The target is a tetratricopeptide repeat protein from Cellvibrionaceae.

Target sequence: MELKILIEEADRFYKLGLLSDAEGKYRKIIEKYPDYYEAWLKMGNIFIRTDQLDAAVLAYETCTAQAPEDVRCWNNLALARVKQGVHTLDNGKSKVLVGTQAYMDLDEFQVKLIKILSSE

Starting nanobody binder, numbered sequentially along the chain: QVQLVESGGGLVQAGGSLRLACIASGRTSSLKVAAWFRQAPGKEREFVAAILLILGITYYGESVKGRFTISRDNAKNTVYLQMNRLKPEDTAVYFCAARRSHLGPIDKPSKYDFWGQGTQVTVSS

Co-folded model of the target and the binder:
Amino acid sequence: MELKILIEEADRFYKLGLLSDAEGKYRKIIEKYPDYYEAWLKMGNIFIRTDQLDAAVLAYETCTAQAPEDVRCWNNLALARVKQGVHTLDNGKSKVLVGTQAYMDLDEFQVKLIKILSSE
Amino acid sequence: QVQLVESGGGLVQAGGSLRLACIASGRTSSLKVAAWFRQAPGKEREFVAAILLILGITYYGESVKGRFTISRDNAKNTVYLQMNRLKPEDTAVYFCAARRSHLGPIDKPSKYDFWGQGTQVTVSS
């Protein structure tokens, strides 16, 4: 009963796009009901929407450990890790001069990763 | 390659408060969870509290929930345990522990990679 009320509150904020408030509500669910894996999934989704990729990966990894049969946990984890790869290549590009072959090679590979993300 | 040092223990009257600190040094960037355990004489080590270092999510043992608060200061590589409304049964050696994995049971000592030497907390009536 108490869990259902907490879920309804968190989902309401999430649907309204009030992501900071939704995150706070899902955190309370996780602290009280750590095995409720859907809260970890929602936390991951919020972290993606707020560009917190490392936190998203940790949340989705917890989701996959608790519910290995739920395809959403695995798919979202994989997408989050590809996004981390895109950021890695941003960092690499910042360490080389624009216009060099090294820069263009990193950029070409990054474009391929971005295409994978957009074909979702 | 990680050292944990506890401080803040001591003697306090029942109803009082203490704040423990655990300072981590070495390769601390790999740590994902920090926790406090306690061991009273003649008893097994008991889970007190844990914190997920990146997410800030906290867990508490039932005997301390509502009285103790775990927190972190990532800039100082320090984890705190604020202990309020202390009882004689809280008397124990308090150990700081840390681990590299955020997965698996939070309350099992065998899941922790690094341990401090402990600090004594004594609560008198």

All structures and binding effects described here are computed, not measured.

## Step 1: Lys32

The edit puts glutamine in place of Lys32, a binder residue in CDR1 that only grazes target Leu58. Set against the starting design, the variant is predicted to be an equivalent binder. Glutamine also grazes Leu58, so the exchange probably matters little, although binder Ile57 gains contact with target Glu31. Lysine stays.

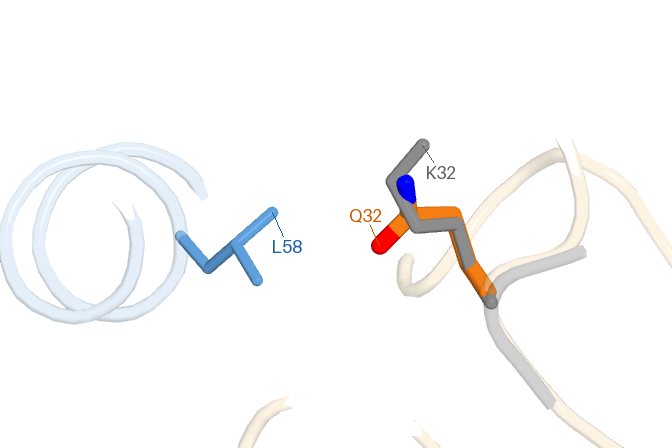
Glutamine (orange) in place of binder Lys32 (gray), with target Leu58 (blue). Only one of the repeated predictions is pictured each time, with dashes for its possible hydrogen bonds; the description keeps to bonds found in a majority of the models.

## Step 2: Leu55

The binder takes phenylalanine in place of Leu55 in CDR2. The leucine rests against target Trp40, Phe47 and Ala55, and its backbone hydrogen-bonds to target Arg27. Here the edit greatly raises predicted binding and gives a new running best.

The ring keeps target Trp40 and Phe47 and reaches Leu58 and Ala59, giving up Ala55 and the hydrogen bond. Binder Ile57 gains contact with target Arg27 and Glu31, and binder Thr58 adds a backbone hydrogen bond to Glu31. The larger ring likely fills this hydrophobic patch better and settles the surrounding loop.

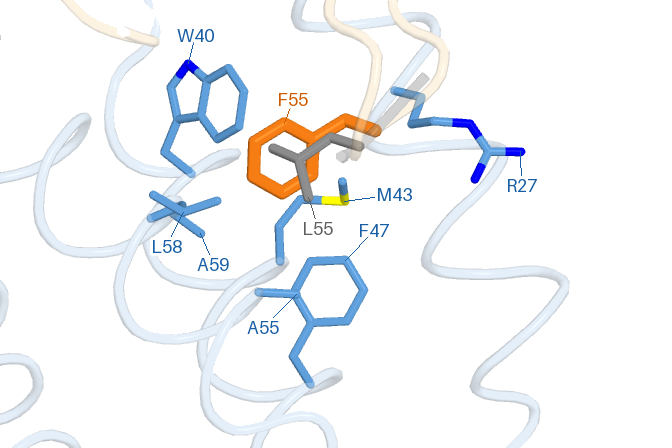
Phenylalanine in place of binder Leu55, with target Trp40, Phe47, Leu58 and Ala59.

## Step 3: His102

This step tests phenylalanine in place of binder His102 in CDR3. The histidine lies against target Leu58 and Glu61, hydrogen-bonding to Glu61 and to the Leu58 backbone. The prediction makes the edit a loser by a wide margin, and it is dropped. The variant cannot be placed reliably on the target, plausibly because a phenyl ring cannot replace histidine's hydrogen bonds.

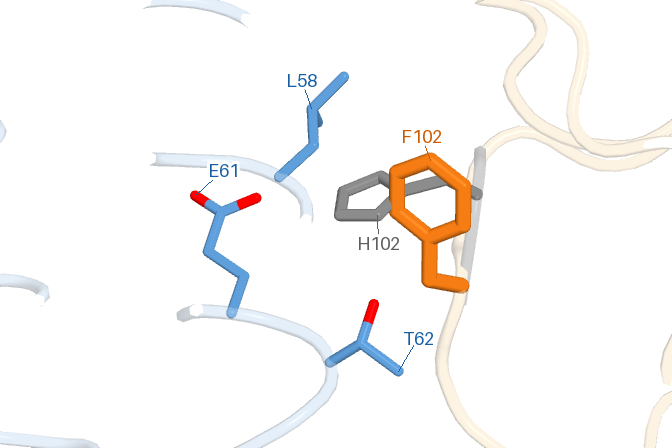
Phenylalanine in place of binder His102, with target Leu58, Glu61 and Thr62.

## Step 4: Ile57

The edit is glycine in place of binder Ile57, a CDR2 residue that contacts target Arg27, Ile30, Glu31 and Trp40. If it is introduced, binding is expected to weaken sharply, so isoleucine stays. No dependable binding mode emerges. Glycine removes the whole side chain and may also loosen the loop.

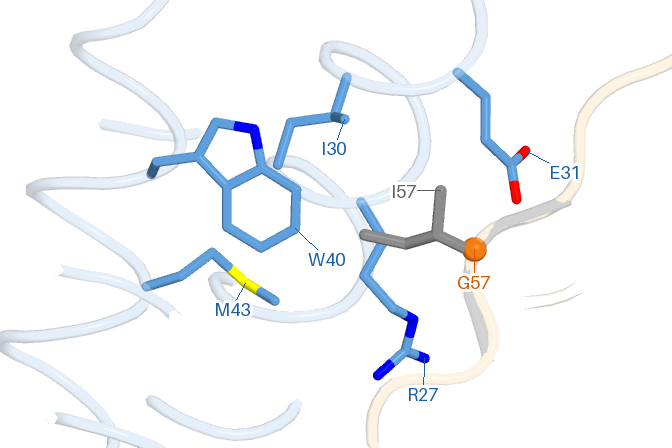
Glycine in place of binder Ile57, overlaid on the earlier design's pose, with target Arg27, Ile30, Glu31 and Trp40.

## Step 5: Tyr59

The binder receives phenylalanine in place of Tyr59 in CDR2, which in the running best only skims target Ile30, Glu31 and Pro34. For this variant, modelled association is favored over the running best, and the edit is kept. The new ring packs against Ile30 and Glu31. Without a hydroxyl to keep solvated, it can probably sit closer to their nonpolar atoms.

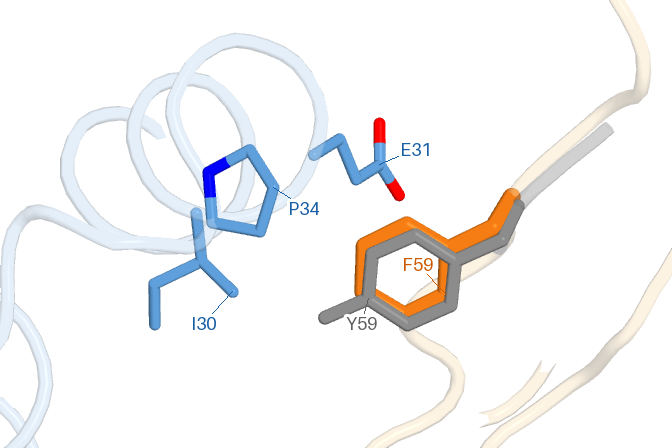
Phenylalanine in place of binder Tyr59, with target Ile30, Glu31 and Pro34.

## Step 6: Leu103

Isoleucine goes in place of binder Leu103, a CDR3 residue resting on target Thr62. With this edit, the binder is predicted to bind less readily, and leucine stays. Isoleucine contacts target Glu61 and Ala65 instead of Thr62. Its branch nearer the backbone may fit this stretch of helix less well.

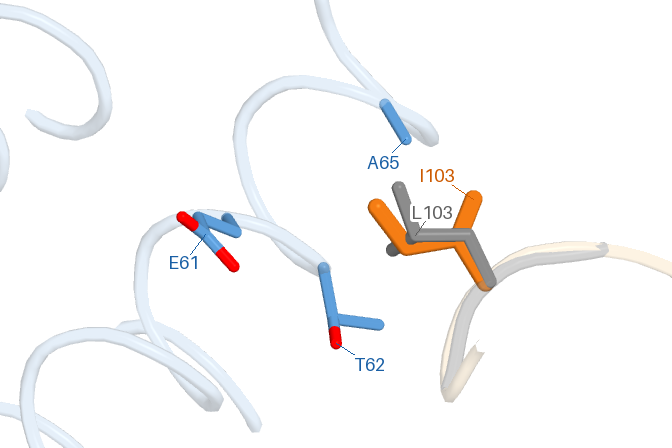
Isoleucine in place of binder Leu103, with target Glu61, Thr62 and Ala65.

## Step 7: Lys32

The edit puts arginine in place of binder Lys32, which now packs against target Leu58. The arginine variant, set against the running best, is computed to be an equivalent binder and is not adopted. Arginine touches Leu58 only lightly, but as another long, positive side chain it seems an adequate substitute.

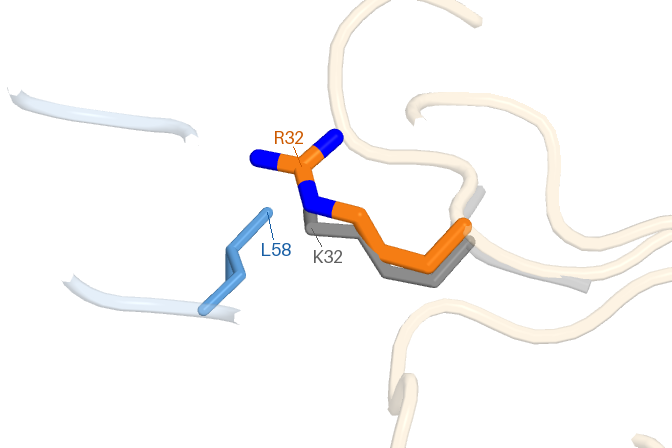
Arginine in place of binder Lys32, with target Leu58.

## Step 8: Ile54, Thr58 and His102

The binder takes leucine in place of Ile54, arginine in place of Thr58 and leucine in place of His102. In CDR2, Ile54 contacts target Leu58, while Thr58 hydrogen-bonds to target Glu31 through both backbone and side chain. His102 bonds to target Leu58 and Glu61.

Here the edits lower predicted binding steeply, and none is kept. The model gives no trustworthy arrangement of the complex. Losing the histidine is a plausible cause given step 3, but the effects cannot be separated.

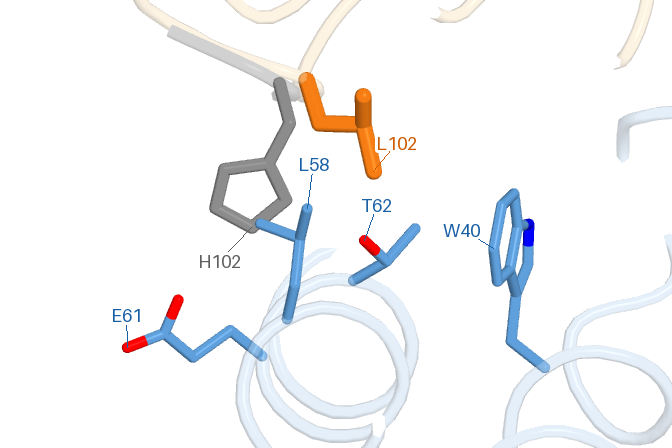
Leucine in place of binder His102, with target Trp40, Leu58, Glu61 and Thr62.

## Step 9: Phe55

This step tests tyrosine in place of binder Phe55, which sits among target Trp40, Phe47, Leu58 and Ala59 and at this stage has a backbone hydrogen bond to Arg27. The edit counts as a loser for predicted binding, so phenylalanine stays.

Tyrosine retains target Arg27, Trp40 and Phe47, shifts its packing from Leu58 and Ala59 to Ala55, and hydrogen-bonds to the backbones of both alanines. These bonds apparently do not repay the lost packing and the cost of burying a hydroxyl.

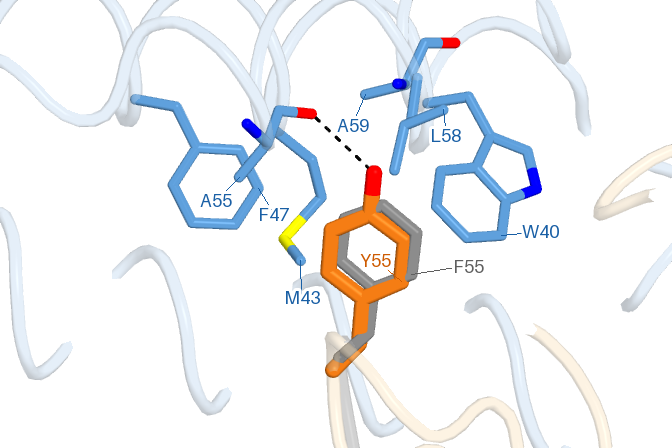
Tyrosine in place of binder Phe55, with target Trp40, Phe47, Ala55, Leu58 and Ala59.

## Step 10: Lys32, Ile54 and Thr58

The binder receives arginine in place of Lys32, valine in place of Ile54 and leucine in place of Thr58. Lys32 and Ile54 both lean on target Leu58, and Thr58 hydrogen-bonds to target Glu31. For the binder carrying these edits, predicted association is favored over the running best, and all three are carried forward.

Arg32 and Val54 keep contact with target Leu58, and Val54 adds target Ala55. Binder Leu58 retains only the backbone bond to Glu31, and binder Phe55 loses its bond to target Arg27. Better nonpolar fit may outweigh the lost bonds, but no single edit can take the credit, and arginine alone is neutral in step 7.

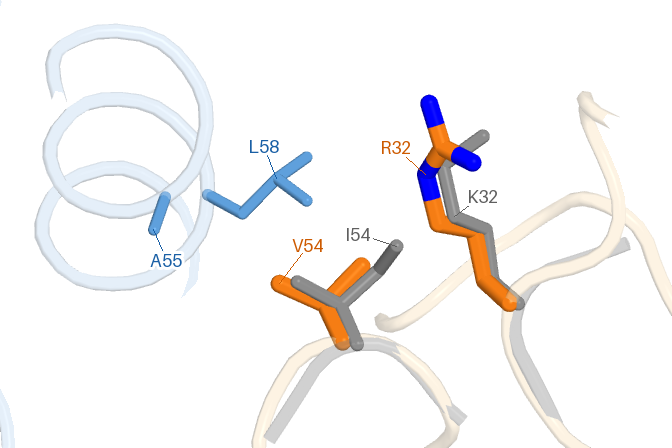
Valine in place of binder Ile54 and arginine in place of Lys32, with target Ala55 and Leu58.

## Step 11: Arg32

The edit is isoleucine in place of binder Arg32, which lies against target Leu58. If it is introduced, binding is predicted to weaken greatly, so arginine stays. Isoleucine makes no consistent contact with the target. Since lysine, glutamine and arginine are all tolerated in earlier designs, the position likely suits a long, flexible side chain with a polar tip.

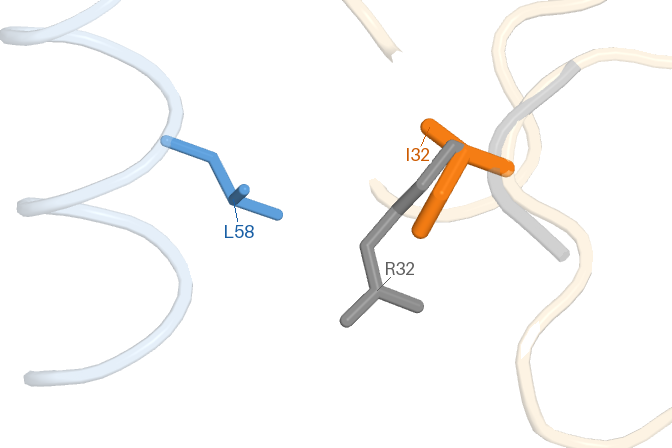
Isoleucine in place of binder Arg32, with target Leu58.

## Step 12: Phe55, Leu58 and Phe59

The binder takes tryptophan in place of Phe55, isoleucine in place of Leu58 and tryptophan in place of Phe59. Phe55 occupies the patch around target Trp40 and Phe47, the backbone of binder Leu58 bonds to target Glu31, and Phe59 covers target Ile30 and Glu31.

So edited, the binder is expected to bind far less readily, and the set is discarded. Its position on the target is uncertain. The bulkier rings may crowd the interface, although neither is tested alone.

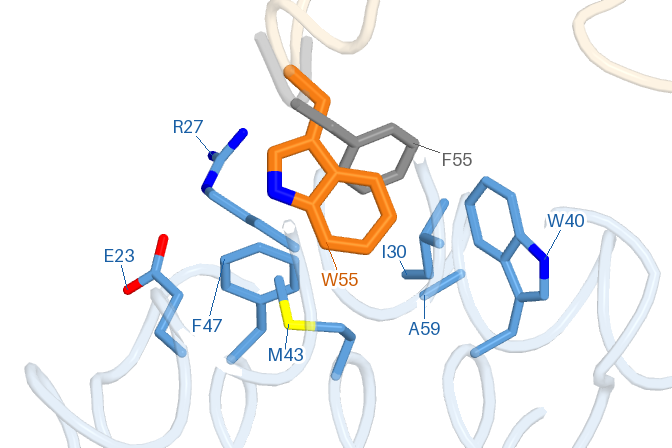
Tryptophan in place of binder Phe55, with target Arg27, Ile30, Trp40, Met43 and Phe47.

## Step 13: Phe55, Leu58 and Phe59

The binder now receives threonine in place of Phe55, asparagine in place of Leu58 and threonine in place of Phe59. The old residues together span the target's Trp40 patch, Ile30 and Glu31. Set against the running best, this variant is predicted to be a much weaker binder and is dropped. No reliable complex is modelled, probably because small polar side chains cannot supply the packing of the rings.

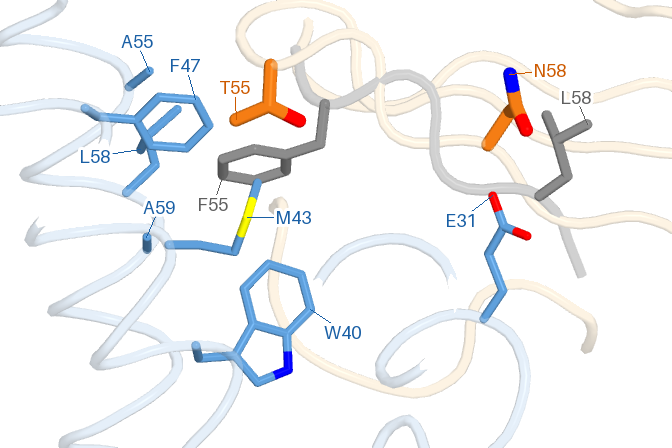
Threonine in place of binder Phe55 and asparagine in place of binder Leu58, with target Glu31, Trp40 and Phe47.

## Step 14: Phe55

Alanine goes in place of binder Phe55, whose ring contacts target Trp40, Phe47, Leu58 and Ala59. Here the edit lowers computed binding severely and is rejected. Alanine packs only against Phe47, although its backbone and that of binder Gly56 gain hydrogen bonds to target Arg27. This suggests that the ring's packing is worth much more than those bonds.

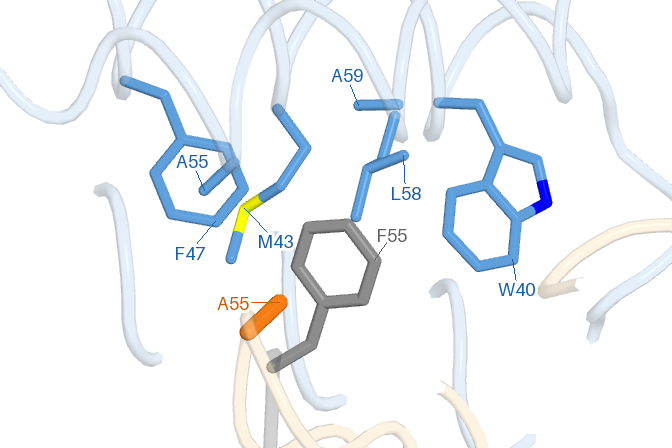
Alanine in place of binder Phe55, with target Trp40, Phe47, Leu58 and Ala59.

## Step 15: Leu52, Phe59 and His102

The binder edits are isoleucine in place of Leu52, isoleucine in place of Phe59 and proline in place of His102. Leu52, in CDR2, touches target Trp40; Phe59 meets target Ile30 and Glu31; and His102 bonds to target Leu58 and Glu61.

The combination is a heavy loser for predicted binding and is not kept. The new contacts cannot be assigned with confidence. Proline removes histidine's hydrogen bonding and may distort CDR3, but either isoleucine could also contribute.

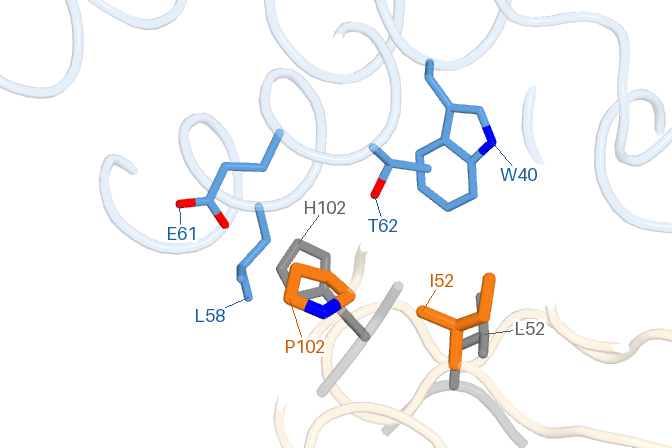
Proline in place of binder His102 and isoleucine in place of Leu52, with target Trp40, Leu58, Glu61 and Thr62.

## Step 16: Arg32, Phe55 and Ile57

The binder takes isoleucine in place of Arg32, tyrosine in place of Phe55 and phenylalanine in place of Ile57. Arg32 touches target Leu58, Phe55 fills the hydrophobic patch, and Ile57 bridges target Trp40 and the helix bearing Arg27, Ile30 and Glu31.

If these edits are introduced, binding is expected to weaken drastically, so the running best stands. The model settles on no convincing orientation. The first two edits are each unfavorable alone, which may explain the result and leaves the effect of Phe57 unknown.

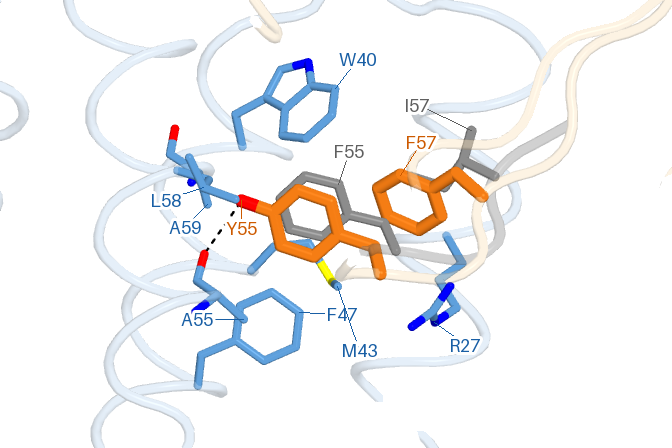
Tyrosine in place of binder Phe55 and phenylalanine in place of Ile57, with target Arg27, Trp40, Phe47 and Leu58.

## Step 17: Gly56

This step tests tyrosine in place of binder Gly56, a CDR2 residue that just brushes target Arg27 and Glu31. For this variant, predicted association is on par with the running best, and glycine stays. Tyrosine makes the same marginal contacts, suggesting that its ring lies outside the interface.

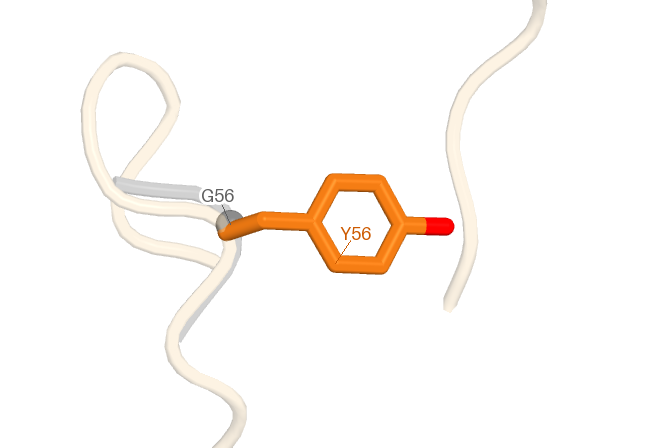
Tyrosine in place of binder Gly56, with no target residue near enough to draw.

## Step 18: Leu58

The edit puts isoleucine in place of binder Leu58, whose backbone hydrogen-bonds to target Glu31. With it, the binder is predicted to bind about as before, and leucine stays. The bond persists, probably because it depends little on the side chain.

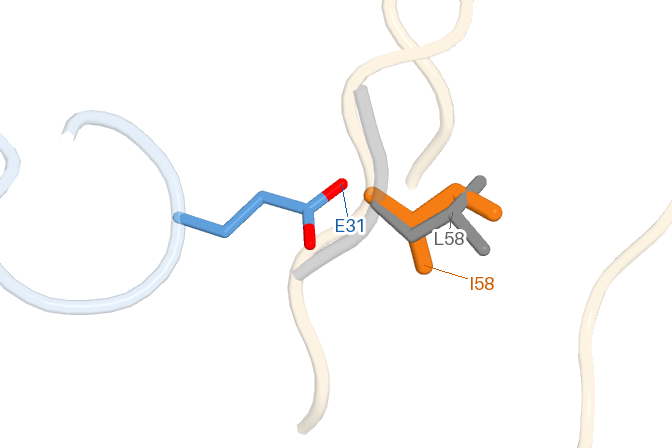
Isoleucine in place of binder Leu58, with target Glu31.

## What the target wants from a binder

The best design overall comes from step 10 and is predicted to bind far better than the start. It differs by Arg32, Val54, Phe55, Leu58 and Phe59.

Final sequence: QVQLVESGGGLVQAGGSLRLACIASGRTSSLRVAAWFRQAPGKEREFVAAILLVFGILFYGESVKGRFTISRDNAKNTVYLQMNRLKPEDTAVYFCAARRSHLGPIDKPSKYDFWGQGTQVTVSS

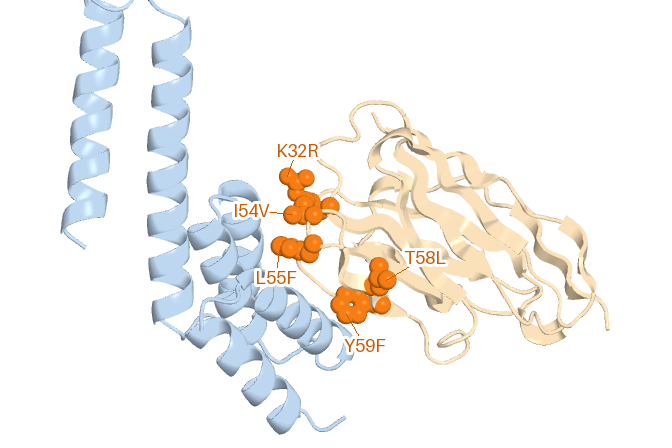
The whole final complex, with the target pale blue, the binder pale orange and the side chains that differ from the start as orange spheres.

The predictions favor a hydrophobic CDR2 laid against the target's helices. Binder position 55 does best with phenylalanine, set among target Trp40, Phe47, Leu58 and Ala59; leucine, alanine and tyrosine all fare worse. Binder Ile57 and Phe59 extend the packing to target Ile30 and Glu31. Binder Leu52 and Val54 add nonpolar contacts, although neither is tested alone.

In the other binder loops, the predictions favor histidine at 102 for hydrogen bonds to target Glu61 and the Leu58 backbone, leucine at 103 against target Thr62, and a long, polar-tipped residue at 32 beside target Leu58. There is some freedom at binder position 56, which accepts glycine or tyrosine, and at 58, which accepts leucine or isoleucine.

The changes to avoid in the binder, on these predictions, are stripping the side chain at 55 or 57, adding a ring hydroxyl at 55 or 59, placing isoleucine at 32 or 103, and making 102 nonpolar. Around the target's hydrophobic patch, close packing appears to count for more than extra hydrogen bonds.